# Side-chain substitutions in a minibinder against ribosomal RNA methyltransferase H

The target was ribosomal RNA large subunit methyltransferase H from *Fretibacterium*, possibly represented by a single domain. Its site comprised helical residues from Arg46 to Arg57 and from His159 to Arg172, bordered by loops bearing Asp44, Met155 to Pro158, Tyr182 and His184. Hydrophobic side chains lay there among charged ones.

Target sequence: MEEGSEADGVRPSRSGDPLGAVLVEGSPGGAMKIVILAVGKLKDRRIASLAQEYLTRIRPTGIVGVDRVPDVAAVRPEEAIEREGLELLRRIRPRDRAVLLREDGTERTSTELASFLAREMERTAGRVLLIVGGPWGTSCDVAARADESLSLSRMTFPHEMCFLFLAEQLYRAFSILGGAGYHH

The starting design, a 65-residue minibinder, met this surface with its second and third helices.

Starting sequence: MKESLDSEEEVREAAREAKERGASLEDLQDFLADWLEELRKRGASEEEKREAIERMRDFLRLVSQ

Predicted structure:
Amino acid sequence: MEEGSEADGVRPSRSGDPLGAVLVEGSPGGAMKIVILAVGKLKDRRIASLAQEYLTRIRPTGIVGVDRVPDVAAVRPEEAIEREGLELLRRIRPRDRAVLLREDGTERTSTELASFLAREMERTAGRVLLIVGGPWGTSCDVAARADESLSLSRMTFPHEMCFLFLAEQLYRAFSILGGAGYHH
Amino acid sequence: MKESLDSEEEVREAAREAKERGASLEDLQDFLADWLEELRKRGASEEEKREAIERMRDFLRLVSQ
């Protein structure tokens, strides 16, 4: 009995780069229904380590992925915002439901966020995108494309903390939806 | 800056000190990352990690006020 390439086609590869390989590869047999669309990688390994813990716990659902666009080393923040915005827009498909993380977005409790995500997953024909901008924020064009907004904090705050907080909140939402005991 | 956010009082004091210094966003991120590393080294439980996330959010909120 041969267990060759058929296993590769049926199950995701776990090649050893825990954040990159696991998140980018996703499940080929299952649609990635929720995607965190972020600018750049987490550079602080202490923050990345905890964010990876939450993402790893979400991964068995088979419906959550991470996609990244390059951050931009521009002289002016406005140039970085615009160029990152163009790349973000290229990743948004016409039927995707775009939720932009921004400081003035809608605040939700963990229960409200769980309910919101459940409704969006059920309603949309495409993916639900949770968009995390770069250190300077997001372009007006991305904001105009967004269908909803979500606030994790009412302040400008350390950029990499935004991703960590989103990963934790997403894990908490799925724990609530599944009846699993993140709070237990 | 305060070295930990292990209590609500420590959160308030650390935030006050960060505001008085005019800490940059990079300073705030580094402080929080250091605290996360200390929690990892002492074997923080899942409950302690969840509490830490909440404390970090409270800290950032207080600094912004």

All structures and outcomes were obtained by calculation, and none was measured experimentally. Each round was compared with the working design, the best up to that point. Below, target residues are labelled as such, and all others belong to the binder.

## The second helix and the polar rim

In round 1, p.Gln29Glu/p.Asp30Tyr was predicted to destabilize the complex greatly. Gln29 had rested against target Ile47, Pro158 and Glu160, hydrogen bonding to the backbone of the last. Glutamate kept the packing but lost the bond and brought like charges together. Tyr30 gave up a salt bridge to target Arg46, and either loss could have contributed.

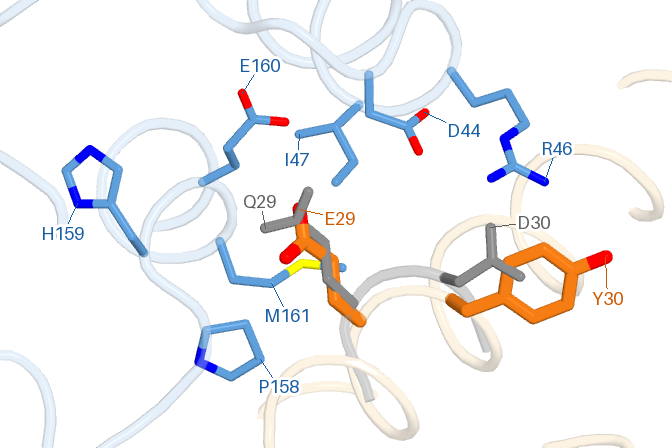
p.Gln29Glu/p.Asp30Tyr near target Arg46 and Glu160, with old side chains gray, new ones orange and target residues blue. Each close-up shows one of several predicted models, with close polar atoms joined by dashes; only those that persist from model to model count as bonds in the text.

The calculation strongly disfavored p.Gln29Ile/p.Asp34His in round 2, and no reliable binding arrangement emerged. Isoleucine lacked the amide of Gln29, while histidine could not replace the negative charge with which Asp34 had paired with target Arg46.

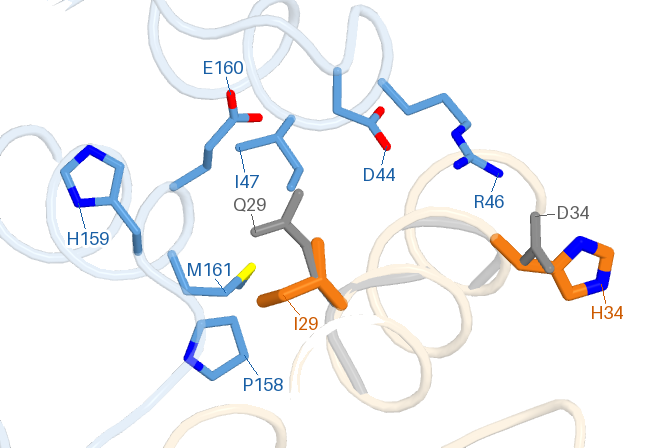
p.Gln29Ile/p.Asp34His, overlaid on the earlier pose, near target Arg46, Ile47 and Glu160.

Round 3 introduced p.Glu37Tyr/p.Arg50Trp, which was expected to hurt. Tyr37 lay against target Arg46 as glutamate had. On the third helix, Trp50 touched target Tyr171, Arg172 and Tyr182 but lost the hydrogen bond from Arg50 to the target Tyr182 backbone. Leu25 and Leu36 also lost hydrophobic contacts, suggesting that the bulkier rings shifted the binder.

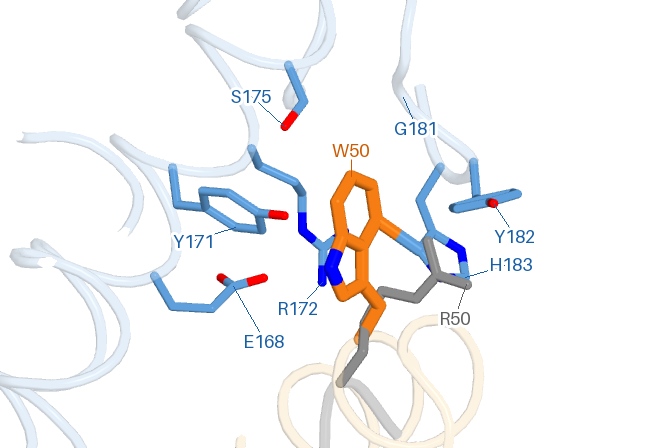
p.Arg50Trp beside target Tyr171, Arg172 and Tyr182.

## The hydrophobic center and its borders

A large destabilization was predicted for p.Asp34Phe/p.Ile53Lys in round 4. Ile53 had nestled among target Tyr54, Leu164, Phe165 and Glu168. The variant could not be placed with confidence, perhaps because lysine put a charge into these largely nonpolar surroundings while phenylalanine removed the salt bridge to target Arg46.

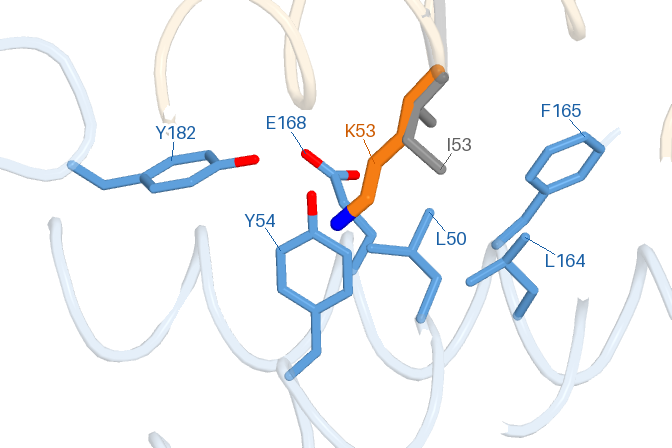
p.Ile53Lys, overlaid on the earlier pose, among target Tyr54, Leu164, Phe165 and Glu168.

In round 5, p.Glu37Gln/p.Arg57Ala was heavily disfavored, and its placement was uncertain. Arg57 had covered target Phe165 and hydrogen bonded to the backbone of target Leu152, both probably beyond the reach of alanine. Gln37 also removed a negative charge beside target Arg46.

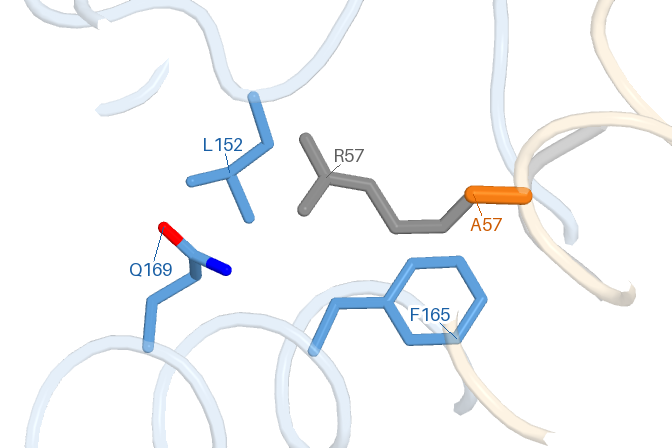
p.Arg57Ala near target Leu152 and Phe165.

The pair in round 6, p.Leu36Ser/p.Met56Tyr, was expected to hurt considerably. Leu36 had contacted target Ile47 and Leu50, and Met56 had contacted target Met161 and Phe165. Without a dependable model, one could only infer that serine supplied too little nonpolar surface, or that tyrosine was too bulky for the methionine's space.

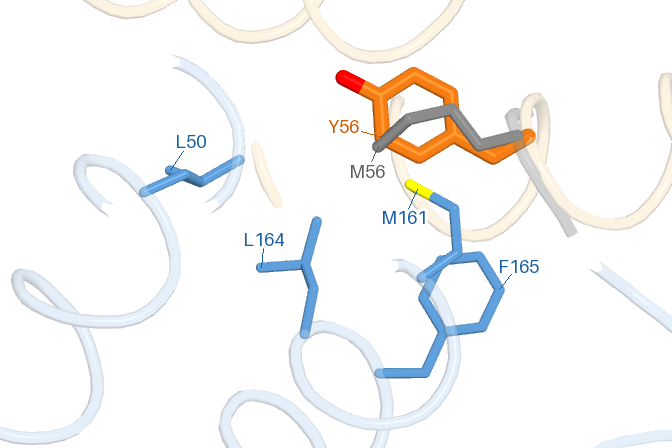
p.Met56Tyr beside target Met161 and Phe165.

Round 7 tested p.Ile53Ala/p.Ser64Asn, which was predicted to destabilize the complex markedly. Ala53 still met target Phe165 and Glu168 but no longer reached target Tyr54 or Leu164, probably leaving the center underfilled. Asn64 only grazed target Met155, against which serine had rested, and Gln29 lost its hydrogen bond.

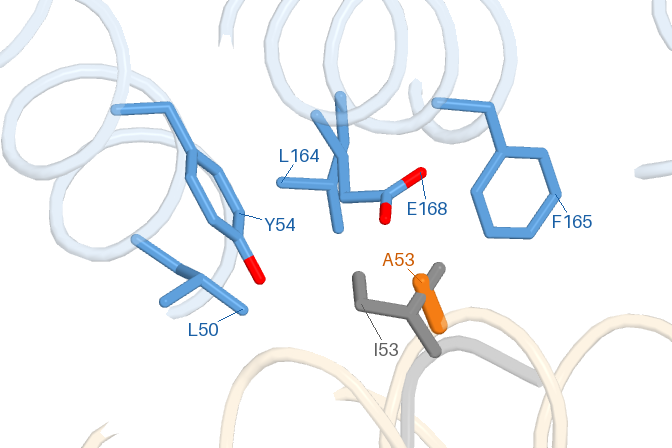
p.Ile53Ala among target Tyr54, Leu164 and Phe165.

## The helix faces opposite target Arg46 and Arg172

The calculation strongly disfavored p.Ala33Arg/p.Glu46Lys in round 8 and left the binder's position unresolved. Ala33 had fitted against target Arg46 and Ile47, and Glu46 had formed a salt bridge with target Arg57. Both substitutions thus put a positive charge where it might be repelled by a target arginine.

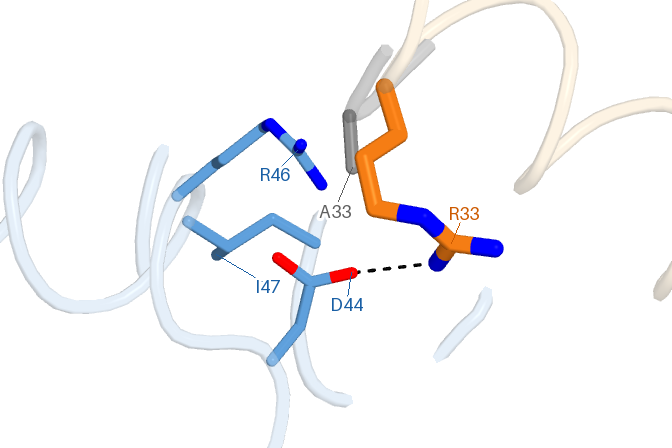
p.Ala33Arg near target Asp44, Arg46 and Ile47.

In round 9, p.Ala33Met/p.Arg50Pro was expected to hurt severely. Met33 extended to target Met161, but Gln29 lost its hold on target Glu160. Pro50 scarcely met the target and forfeited the contacts with target Tyr182. It may also have distorted the third helix, since proline cannot donate a backbone hydrogen bond.

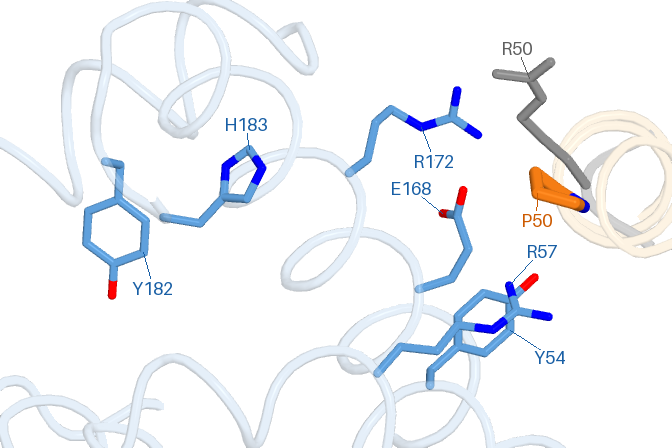
p.Arg50Pro near target Glu168, Arg172 and Tyr182.

Round 10 brought p.Asp30Ser/p.Arg57Lys, which was predicted to stabilize the complex and became the working design. Ser30 sacrificed the salt bridge to target Arg46 but removed a negative charge near target Asp44. Lys57 lost the bond to target Leu152 yet stayed against target Phe165, and Arg61 gained contact with target Met155. Alongside round 5, this suggested that a long side chain at position 57 mattered more than its hydrogen bond, although neither substitution was tested alone.

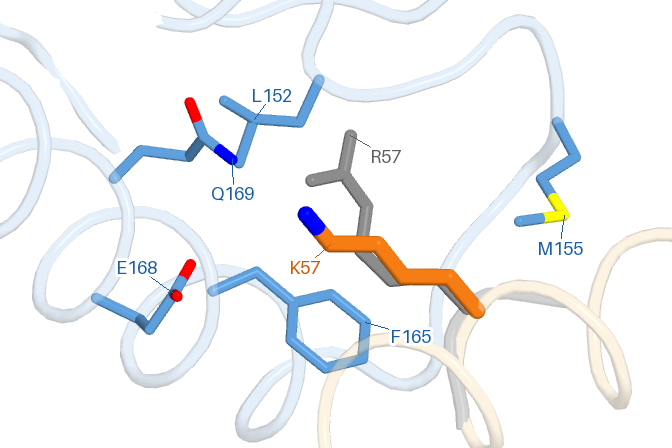
p.Arg57Lys near target Leu152, Met155 and Phe165.

## Packing between the helices and the target

For p.Ile53Tyr/p.Ser64Gly in round 11, the prediction was a large destabilization. Tyr53 kept the isoleucine's contacts and added target Tyr54, but Leu36 left target Ile47 and Lys49 lost its salt bridge to target Glu53. The ring may have been too large to fit without displacing its neighbors. Gly64, like the serine it replaced, only brushed target Met155, though glycine could have loosened the helix end.

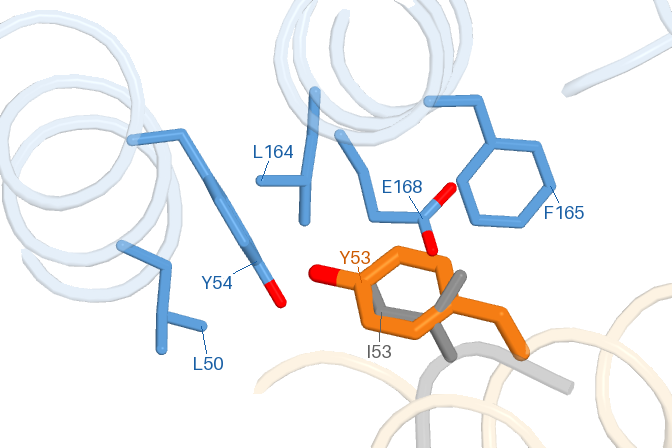
p.Ile53Tyr among target Tyr54, Leu164, Phe165 and Glu168.

Round 12, p.Leu28Met/p.Ala33Phe, was strongly disfavored and yielded no trustworthy arrangement. Leu28 had made only marginal contact with target Pro158. Crowding of Phe33 against target Arg46 and Ile47 therefore seemed the likelier cause.

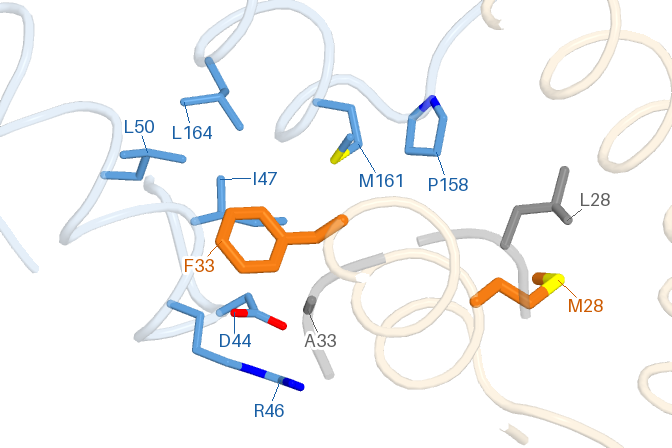
p.Leu28Met/p.Ala33Phe near target Arg46, Ile47 and Pro158.

In round 13, p.Lys49Met/p.Ile53Leu was favored by the calculation and was carried forward. Lys49 had paired with target Glu53 but also lay near the positive target Arg57. Met49 instead settled against target Leu50, while Arg40 took over the salt bridge. Leu53 kept target Phe165 and Glu168, exchanged target Leu164 for target Tyr54, and Glu46 gained a hydrogen bond to target Tyr171. The gain plausibly reflected better nonpolar fit and less repulsion, but could not be divided between the substitutions.

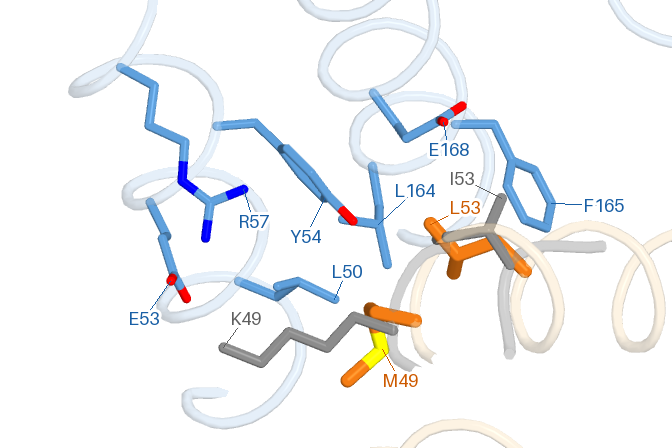
p.Lys49Met/p.Ile53Leu near target Leu50, Glu53, Tyr54 and Phe165.

## The edges of the interface

Round 14 examined p.Ser4Pro/p.Arg50His, which was predicted to leave stability essentially unchanged and was not retained. Position 4, in a loop, made no steady target contact with either residue. His50 lost contact with target Tyr182, but hydrogen bonded to target Glu168 and eased the like-charge pairing with target Arg172. These effects may have cancelled.

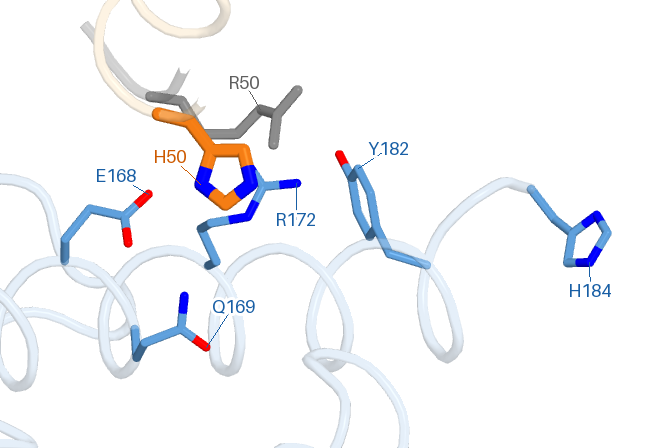
p.Arg50His near target Glu168, Arg172 and Tyr182.

A large penalty was expected from p.Ala33Trp/p.Arg40Met in round 15, for which no convincing placement was found. Tryptophan probably overfilled the space beside target Arg46 and Ile47. Methionine, meanwhile, could reproduce neither the hydrogen bond from Arg40 to target Ser49 nor its salt bridge to target Glu53.

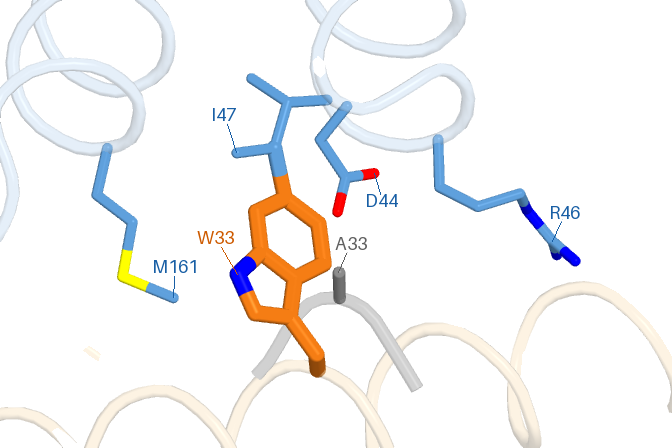
p.Ala33Trp beside target Arg46 and Ile47.

In round 16, p.Ala33Glu/p.Arg50Glu was predicted to destabilize the complex greatly, and the binding geometry was uncertain. The glutamates might have complemented target Arg46 and Arg172, respectively, but target Asp44 and Glu168 were also nearby. As with every other replacement of Ala33, excess size was a plausible explanation.

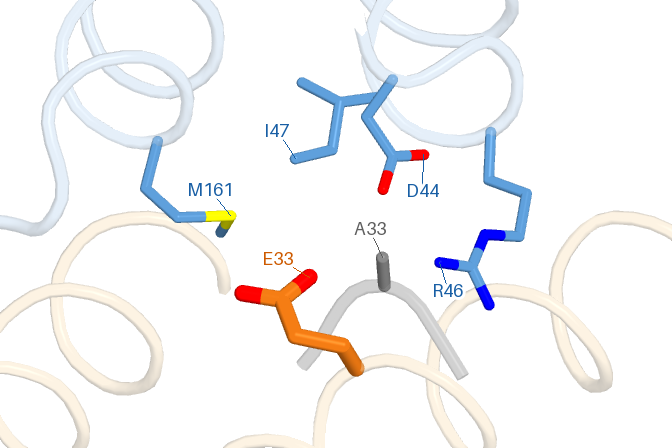
p.Ala33Glu, overlaid on the earlier pose, near target Asp44, Arg46 and Ile47.

The calculation was indifferent to p.Leu25Ser/p.Glu47Arg in round 17, so the working design stood. Ser25 largely gave up the leucine's contact with target Pro158, which apparently contributed little. Neither glutamate nor arginine at position 47 engaged the target consistently.

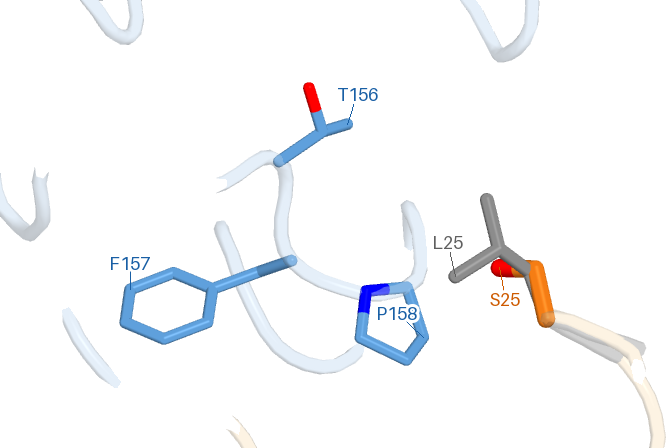
p.Leu25Ser beside target Phe157 and Pro158.

## What the target asked of a binder

The best design overall came from round 13 and carried p.Asp30Ser/p.Lys49Met/p.Ile53Leu/p.Arg57Lys. It was favored over the starting design, and its interface was modelled with confidence.

Final sequence: MKESLDSEEEVREAAREAKERGASLEDLQSFLADWLEELRKRGASEEEMREALERMKDFLRLVSQ

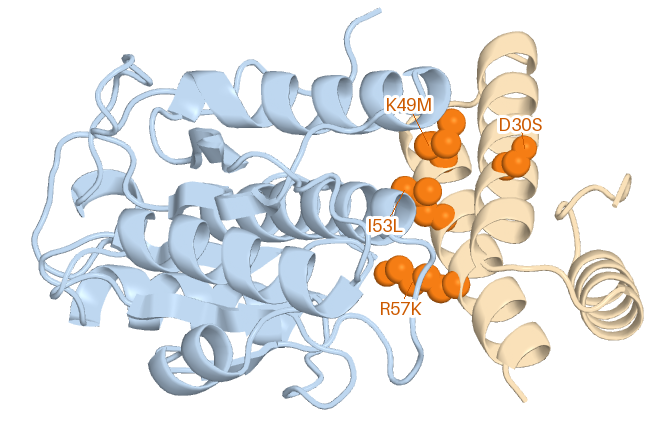
The final complex, with the target pale blue, the binder pale orange and side chains differing from the start as orange spheres.

Because substitutions came in pairs, preferences at single positions remained inferences. The predictions favored a hydrophobic center in which Leu32, Leu36, Met49, Leu53, Met56 and Leu60 covered target Ile47, Leu50, Tyr54, Phe157, Met161 and Phe165. Position 53 suited a medium aliphatic side chain, position 57 a long one reaching target Phe165, and position 33 the small alanine.

Around this center, the favored design kept the Gln29 hydrogen bond to the target Glu160 backbone and had a small neutral residue at position 30. Asp34 and Glu37 paired with target Arg46, Arg40 with target Glu53, Glu46 with target Arg57, and Glu54 with target Arg172. Position 50 accepted arginine or histidine, and positions 4, 25 and 47 appeared tolerant. The predictions argued against enlarging Ala33, placing alanine, lysine or tyrosine at position 53, putting proline within the third helix, and removing the acidic partners of target Arg46 at positions 34 and 37.